How does a binder grip a surface that is both oily and charged? That was the problem posed by a DUF6673 domain-containing protein from Eubacteriales, whose largely helical site mixes methionines and aromatic rings with acidic side chains. Covering the oily groups is generally rewarding, but burying a charge without a partner is costly.

The target, possibly one domain of the protein: MSLWKWNNVELEVDMEDAEFLERYEAAFKKMGETEKTLQKTGSQSEIVKEFCKMFYDLFDDLFGDGTGDQLFTGKMNSRICEECYDSFLAECQKGILAAAERRNNRMNKFRPNRQQRRKTGK

The starting binder, a nanobody: QGQLVESGGGLVQPGGSLRLSCADAGDSFEFSSMAWYRQAPGKERELVARIYSDGGANYADFVKGRFTISRDNAKSTLYLQMNSLKPEDTAMYYCARISRGFGGQIYWGQGTRVTVSA

Predicted starting complex, target first:
């Protein structure tokens, strides 16, 4: 478990918790579907609003209603949403890698040379 | 999805320039954040530069104005212009796409080698 911090908001990220993973998978599936339908032409204000709404929905689905308003200070600003999302995804990826490393360490407790294994991995 | 293909690496003398390219076959390039990372032998992969969907950019402190990240959304291509190259810039350079949706993953290219030596 880790605490992700953004804009003075702290949220729990736990890539080993089943309930969190269920919300994570559902929220990101919905986000991927929404991204395919985003408006690419027309009113610039509507393009930005649809883009931002995608991020509001993601964080509200993950952490509860009002989360997006806290993270984005109630603004429909594409850069603010993107910066926040990129920080969140980096935290999630760290959690995934840490969980995999804990599993790998349990399976490789007698391995004599971890540095050589790292060189042959991605 | 490993559909990122880097190119433009090579051998260059100190003070020289290179332009790295990364072609992204994905359908949502224009909505994605993109980045360049590098990894020198025996070191961890580190961020070099990041560019958001609107073209705004952030750079690691060690860049100090020598590199410029840019994107061409019409061609789904990411660029890194590298000027005033130094031996310490020698590394594998990786393109990264910060995915939206479907697992929330960062996708990596296979890398392009940059070697800066006399």
């Amino acid at each position: 478990m880790s605490l992700w911090k953004w804009n003075n908001v702290e949220l729990e990220v736990d890539m080993e918790d089943a309930e969190f993973l269920e919300r994570y998978e559902a929220a990101f599936k919905k986000m991927g579907e929404t991204e395919k339908t985003l408006q690419k032409t027309g009113s610039q204000s509507e393009i930005v609003k649809e883009f931002c709404k995608m991020f509001y929905d993601l964080f509200d689905d993950l952490f509860g209603d009002g989360t997006g308003d806290q993270l984005f200070t109630g603004k429909m600003n594409s850069r603010i949403c993107e910066e926040c999302y990129d920080s969140f995804l980096a935290e999630c990826q760290k959690g995934i890698l840490a969980a995999a490393e804990r599993r790998n360490n349990r399976m490789n407790k007698f391995r004599p040379n971890r540095q050589q294994r790292r060189k042959t991995g991605k | 999805q490993g559909q990122l293909v880097e190119s433009g690496g090579g051998l260059v003398q100190p003070g020289g320039s290179l332009r790295l390219s990364c072609a992204d076959a994905g359908d949502s390039f224009e909505f994605s954040s993109m980045a360049w990372y590098r990894q020198a032998p025996g070191k961890e992969r580190e961020l070099v530069a990041r560019i958001y969907s609107d073209g705004g950019a952030n750079y690691a402190d060690f860049v100090k104005g020598r590199f410029t990240i840019s994107r061409d959304n019409a061609k789904s291509t990411l660029y890194l212009q590298m000027n005033s190259l130094k031996p310490e810039d020698t590394a594998m350079y990786y393109c990264a796409r910060i995915s939206r949706g479907f697992g929330g993953q960062i996708y990596w290219g296979q890398g392009t080698r940059v070697t800066v030596s006399a």

Numbering runs sequentially along each chain, without an antibody scheme, and every swap was in the binder. All structures and binding effects here were computed, and only experiments could confirm them.

## Trial 1: E30I, R100F, F102G

We begin with three swaps. E30, in CDR1, formed a salt bridge with target K40. In CDR3, R100 lay against target M31, E35, F55 and Y85 and paired with E82, while F102 grazed target F28.

Predicted affinity was higher, and this became the baseline. I30 and G102 had no steady partners, but F100 added target F51 and M54, and CDR3 made new backbone hydrogen bonds to E35 and Y85. These gains may have outweighed the lost salt bridges.

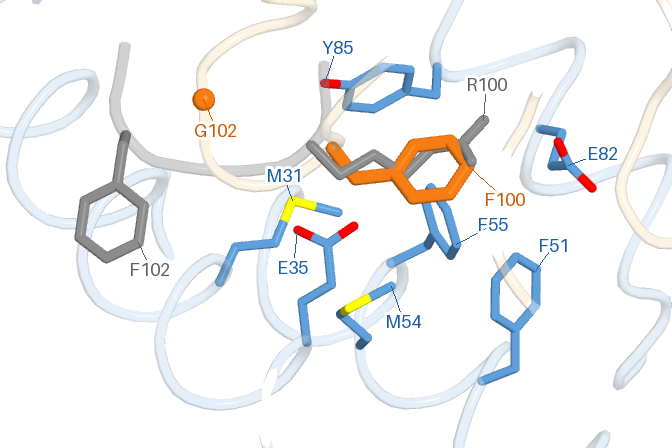
R100F and F102G, with old side chains gray, new ones orange, and target residues including M31, F51 and Y85 blue. Throughout, dashed lines are the polar contacts of just the one model drawn; some don't hold up in repeat predictions, and the text doesn't count them.

## Trial 2: F31Y, S53G, G101L

F31 nestled among target L38, Q39, K40, I47 and F51. S53, in CDR2, hydrogen-bonded to target E82, as G101's backbone did to target E35. The swaps were computed to be strongly unfavorable. No reliable binding arrangement emerged, leaving the cause open.

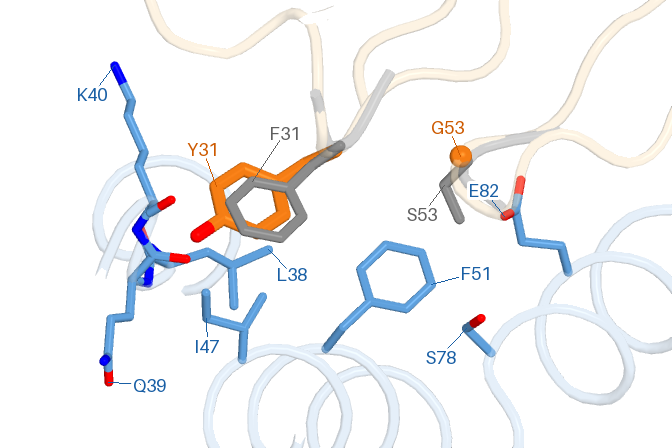
F31Y and S53G, laid onto the earlier pose, near target L38, F51 and E82.

## Trial 3: S53D, S99K, G103V

S53 and S99 hydrogen-bonded to target E82 and E35, respectively, and G103 skimmed target F28, Y85 and L89. Predicted affinity was far lower. The binder's placement was uncertain, though an aspartate beside target E82 could invite repulsion.

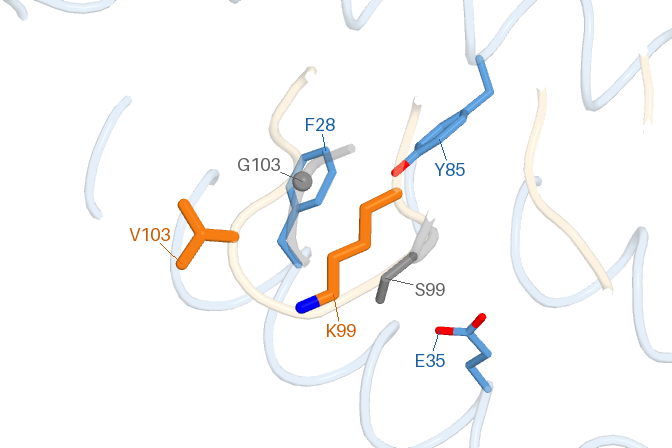
G103V and S99K with target F28, E35 and Y85.

## Trial 4: S99H, F100M, G104F

Within CDR3, S99 bonded to target E35, F100 occupied the oily patch, and G104's backbone bonded to target Y85. This combination was computed to be highly unfavorable, with no dependable pose. Perhaps the two new rings crowded the loop.

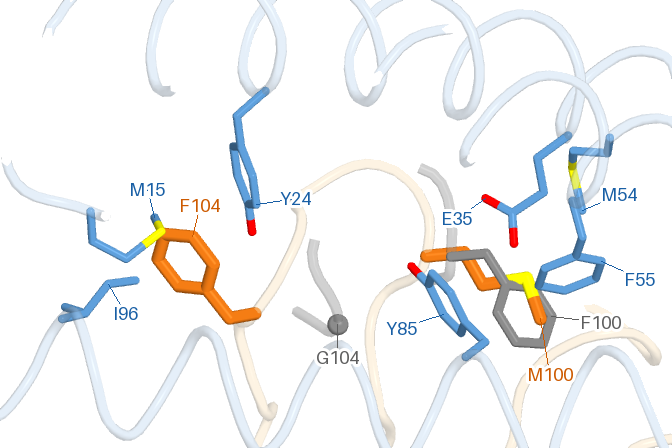
F100M and G104F with target Y24, M54, F55 and Y85.

## Trial 5: I30E, S53V, F100R

Here two swaps restored starting residues. I30 had no steady partner, S53 bonded to target E82, and F100 sat among the target's methionines and aromatics.

The result was computed to be favorable and became the baseline. V53 kept the backbone bond to target E82 and added packing against F51, while E30 met target K40. R100 paired with target E35 and E82. Arginine plausibly suits this patch by offering both a hydrocarbon stem and a positive tip, though its contribution was not isolated.

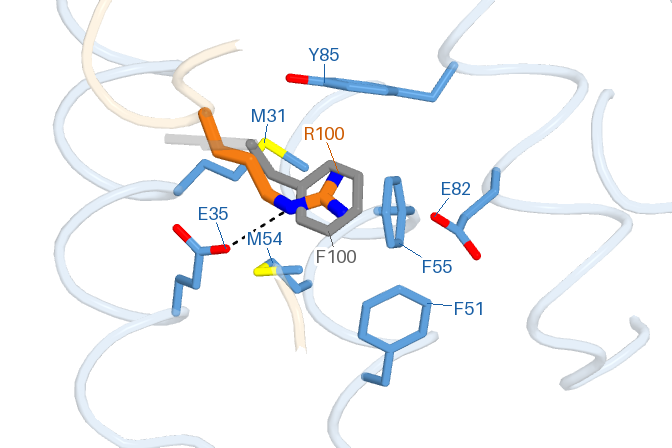
F100R with target M31, E35, F55 and E82.

## Trial 6: S28N

S28, in CDR1, rested against target E35. With this single swap, predicted affinity was higher, and N28 was carried forward. It hydrogen-bonded to target K40 and the backbone of E35 and K36, although binder R100 lost contact with target F55. The longer amide probably reached partners that serine could not.

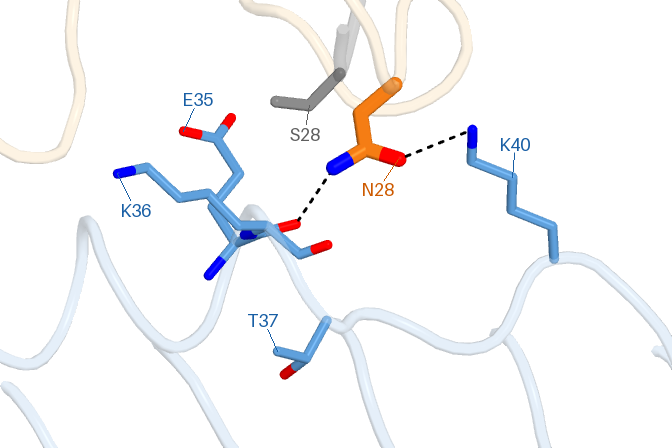
S28N beside target E35, K36 and K40.

## Trial 7: R100D, G103Y

R100 bridged target E35 and E82, while G103 brushed target Y24, F28 and L89. The pair gave much lower predicted affinity and no trustworthy pose. Placing a negative charge between two glutamates was a likely liability, and the tyrosine may have added another.

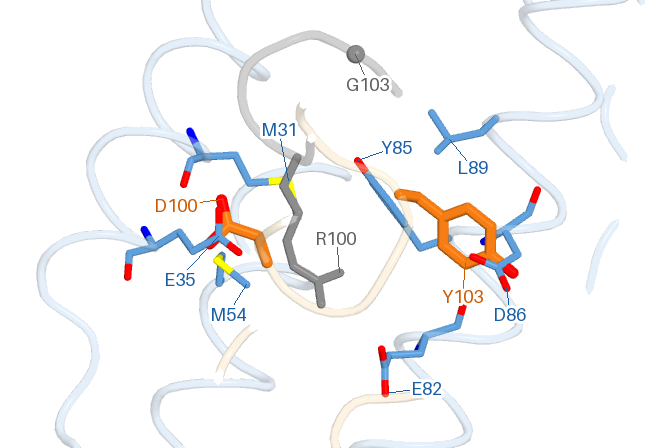
R100D and G103Y, laid onto the earlier pose, near target E35, E82 and L89.

## Trial 8: I98V, R100A, G104Y

I98 and G104 lightly touched target L89, with G104 also near target Y85, and R100 spanned the oily patch and its glutamates. The swaps were computed to be very unfavorable. No clear pose emerged, but alanine could supply neither arginine's reach nor its charge.

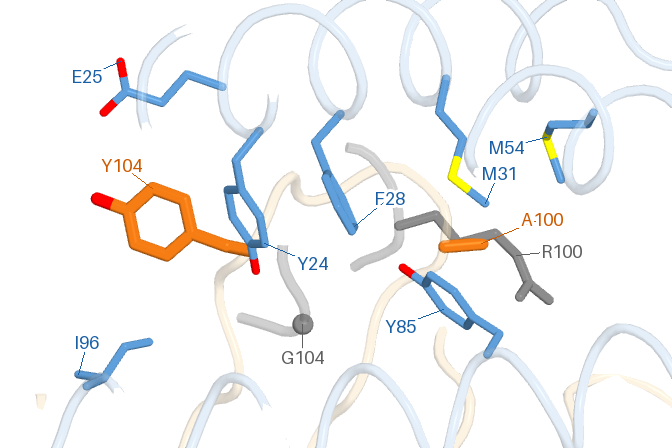
R100A and G104Y with target F28, M31, M54 and Y85.

## Trial 9: G103S

Now consider G103 alone, which only grazed target Y24, F28 and L89. Predicted affinity was far lower with serine. Yet S103 packed against target Y24 and made a backbone hydrogen bond to it, so the contacts do not explain the result. The loop may prefer a shape that glycine adopts more easily.

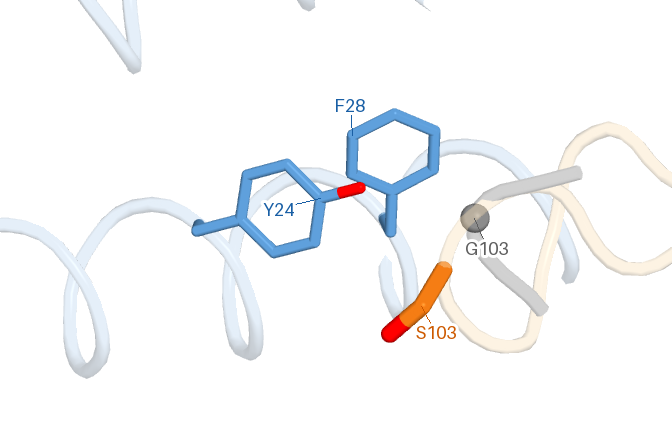
G103S beside target Y24 and F28.

## Trial 10: F31L, I106L

F31 contacted target L38, Q39, K40, I47 and F51, whereas I106, in CDR3, had no steady partner. Together the swaps were computed to be favorable, and both entered the baseline.

L31 retained only target L38, and L106 still had no steady contact. Meanwhile, R100 regained target F55 and added a backbone bond to Y85. CDR3 may have settled better, but neither swap can take sole credit.

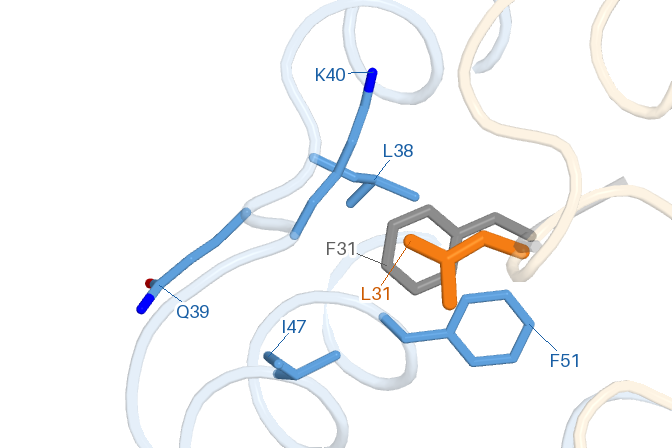
F31L with target L38, K40, I47 and F51.

## Trial 11: L31H, D54L

L31 leaned on target L38, and D54, in CDR2, formed a salt bridge with target R79. Predicted affinity came out much lower, and the binder could not be placed reliably. Losing the charge pair, making position 31 more polar, or both could be responsible.

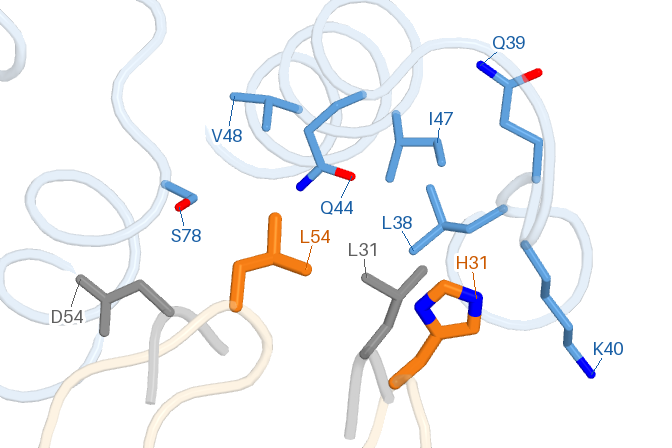
L31H and D54L with target L38, I47 and S78.

## Trial 12: L31W, R50K, R100K

L31 touched target L38. R50, in CDR2, paired with target E82 and D86, and R100 with target E35 and E82. The set was computed to be strongly unfavorable.

W31 made more contacts, but each lysine kept only part of arginine's pairing: K50 with target D86, and K100 with target E82. Arginine's broad tip may span neighboring acids better, although the tryptophan clouds that inference.

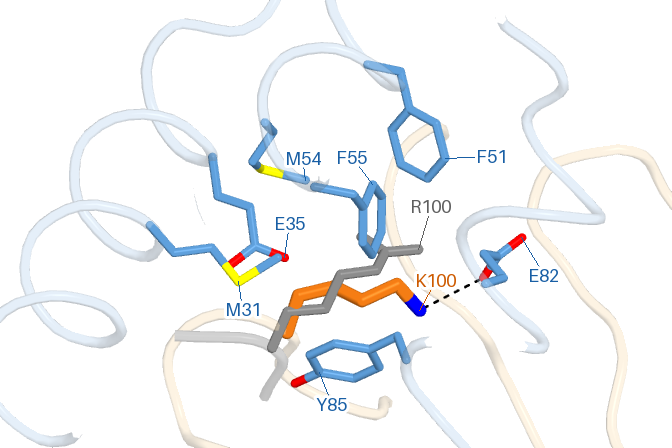
R100K with target M31, E35, E82 and Y85.

## Trial 13: L31I, G101A, G104R

L31 met target L38, G101 skirted the target helix around G32, and G104 brushed target Y85 and L89. Far lower predicted affinity followed, without a credible pose. Side chains at the two glycine positions may have distorted CDR3.

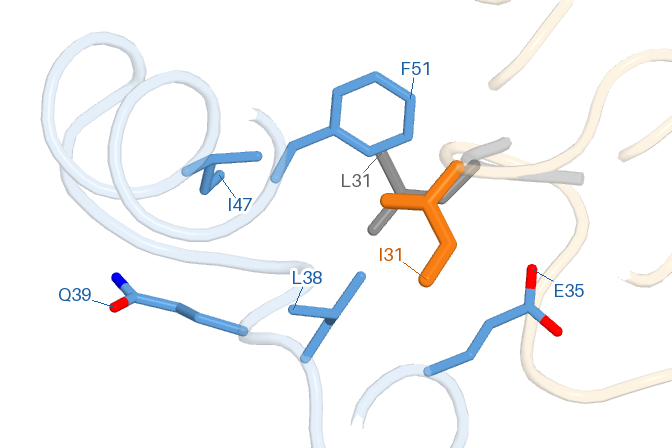
L31I with target L38, I47 and F51.

## Trial 14: L31F, R100F, G102S

L31 rested on target L38, R100 engaged both target glutamates, and G102 had no steady partner. Predicted affinity was lower.

F31 broadened its contacts, F100 covered the oily patch without salt bridges, and S102 stayed free. Since phenylalanine at 100 also appeared in trial 1, it seems tolerated, though perhaps less suitable than arginine.

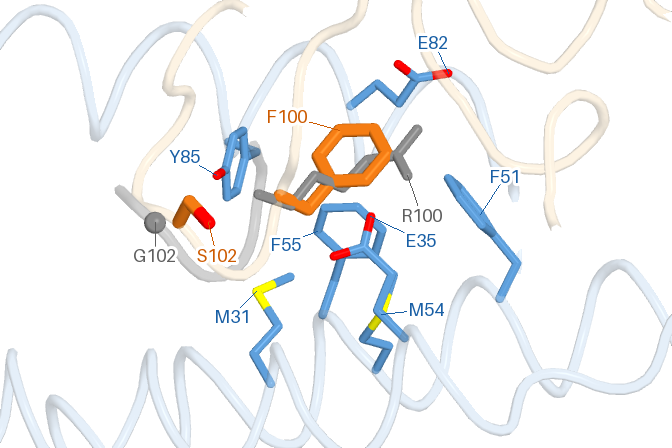
R100F and G102S with target E35, F51, F55 and E82.

## Trial 15: E30S, G56R, S99G

These binder residues made only glancing contact with target K40, R79 and Y85, respectively. Replacing them was computed to be highly unfavorable and left the pose unresolved. One possibility is that binder R56 repelled target R79.

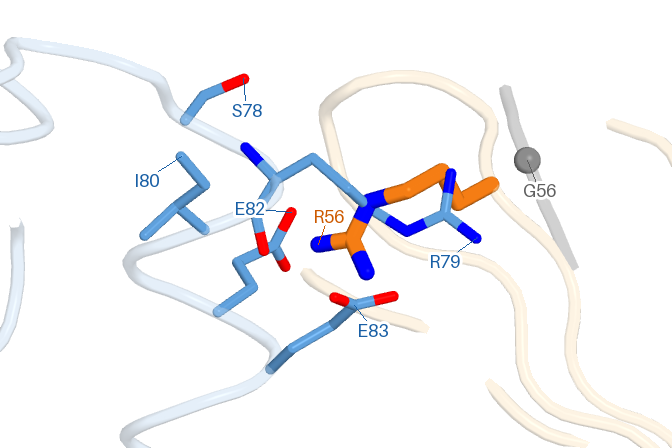
G56R, laid onto the earlier pose, near target R79, E82 and E83.

## Trial 16: G103P

G103 lightly touched target Y24, F28, Y85 and L89. Proline gave lower predicted affinity, though the drop was smaller than with serine. P103 packed against target Y24, F28, L89 and C92, while binder R100 traded its backbone bond with target Y85 for one with G32. The added packing may have partly offset a less suitable loop shape.

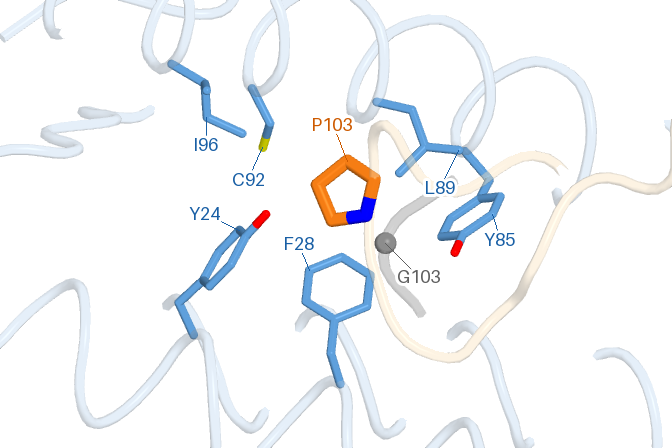
G103P with target Y24, F28, L89 and C92.

## What the predictions favor

The best design came from trial 10. It carried S28N, F31L, S53V, F102G and I106L, and its predicted affinity was far higher than the start's.

Its sequence: QGQLVESGGGLVQPGGSLRLSCADAGDNFELSSMAWYRQAPGKERELVARIYVDGGANYADFVKGRFTISRDNAKSTLYLQMNSLKPEDTAMYYCARISRGGGGQLYWGQGTRVTVSA

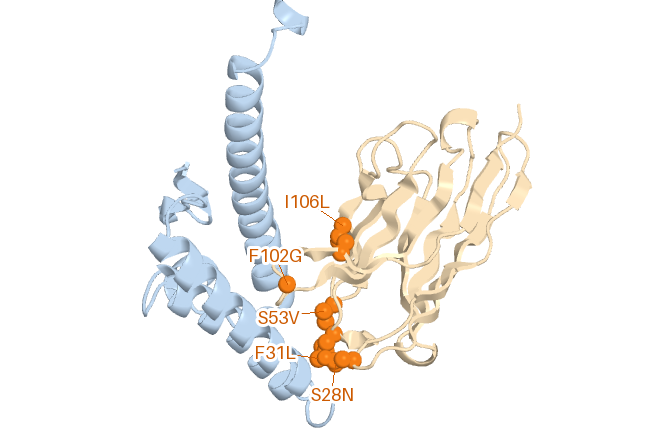
The final complex, with the target pale blue, the binder pale orange, and side chains that differ from the start as orange spheres.

So what does this target want? The predictions favor arginine at binder position 100, lying across the oily patch and pairing with target E35 and E82. In CDR2, they favor complementary charges, R50 for target E82 and D86 and D54 for target R79, with Y52 and V53 supplying packing. In CDR1, they favor a hydrogen-bonding amide at 28 and a hydrophobic residue at 31, where leucine was tested only alongside L106.

They argue against replacing binder G103, even when contacts are gained. Less certainly, because those swaps came in groups, they discourage side chains at 101 and 104, small or acidic residues at 100, lysines in place of the bridging arginines, and any charge facing a like charge on the target.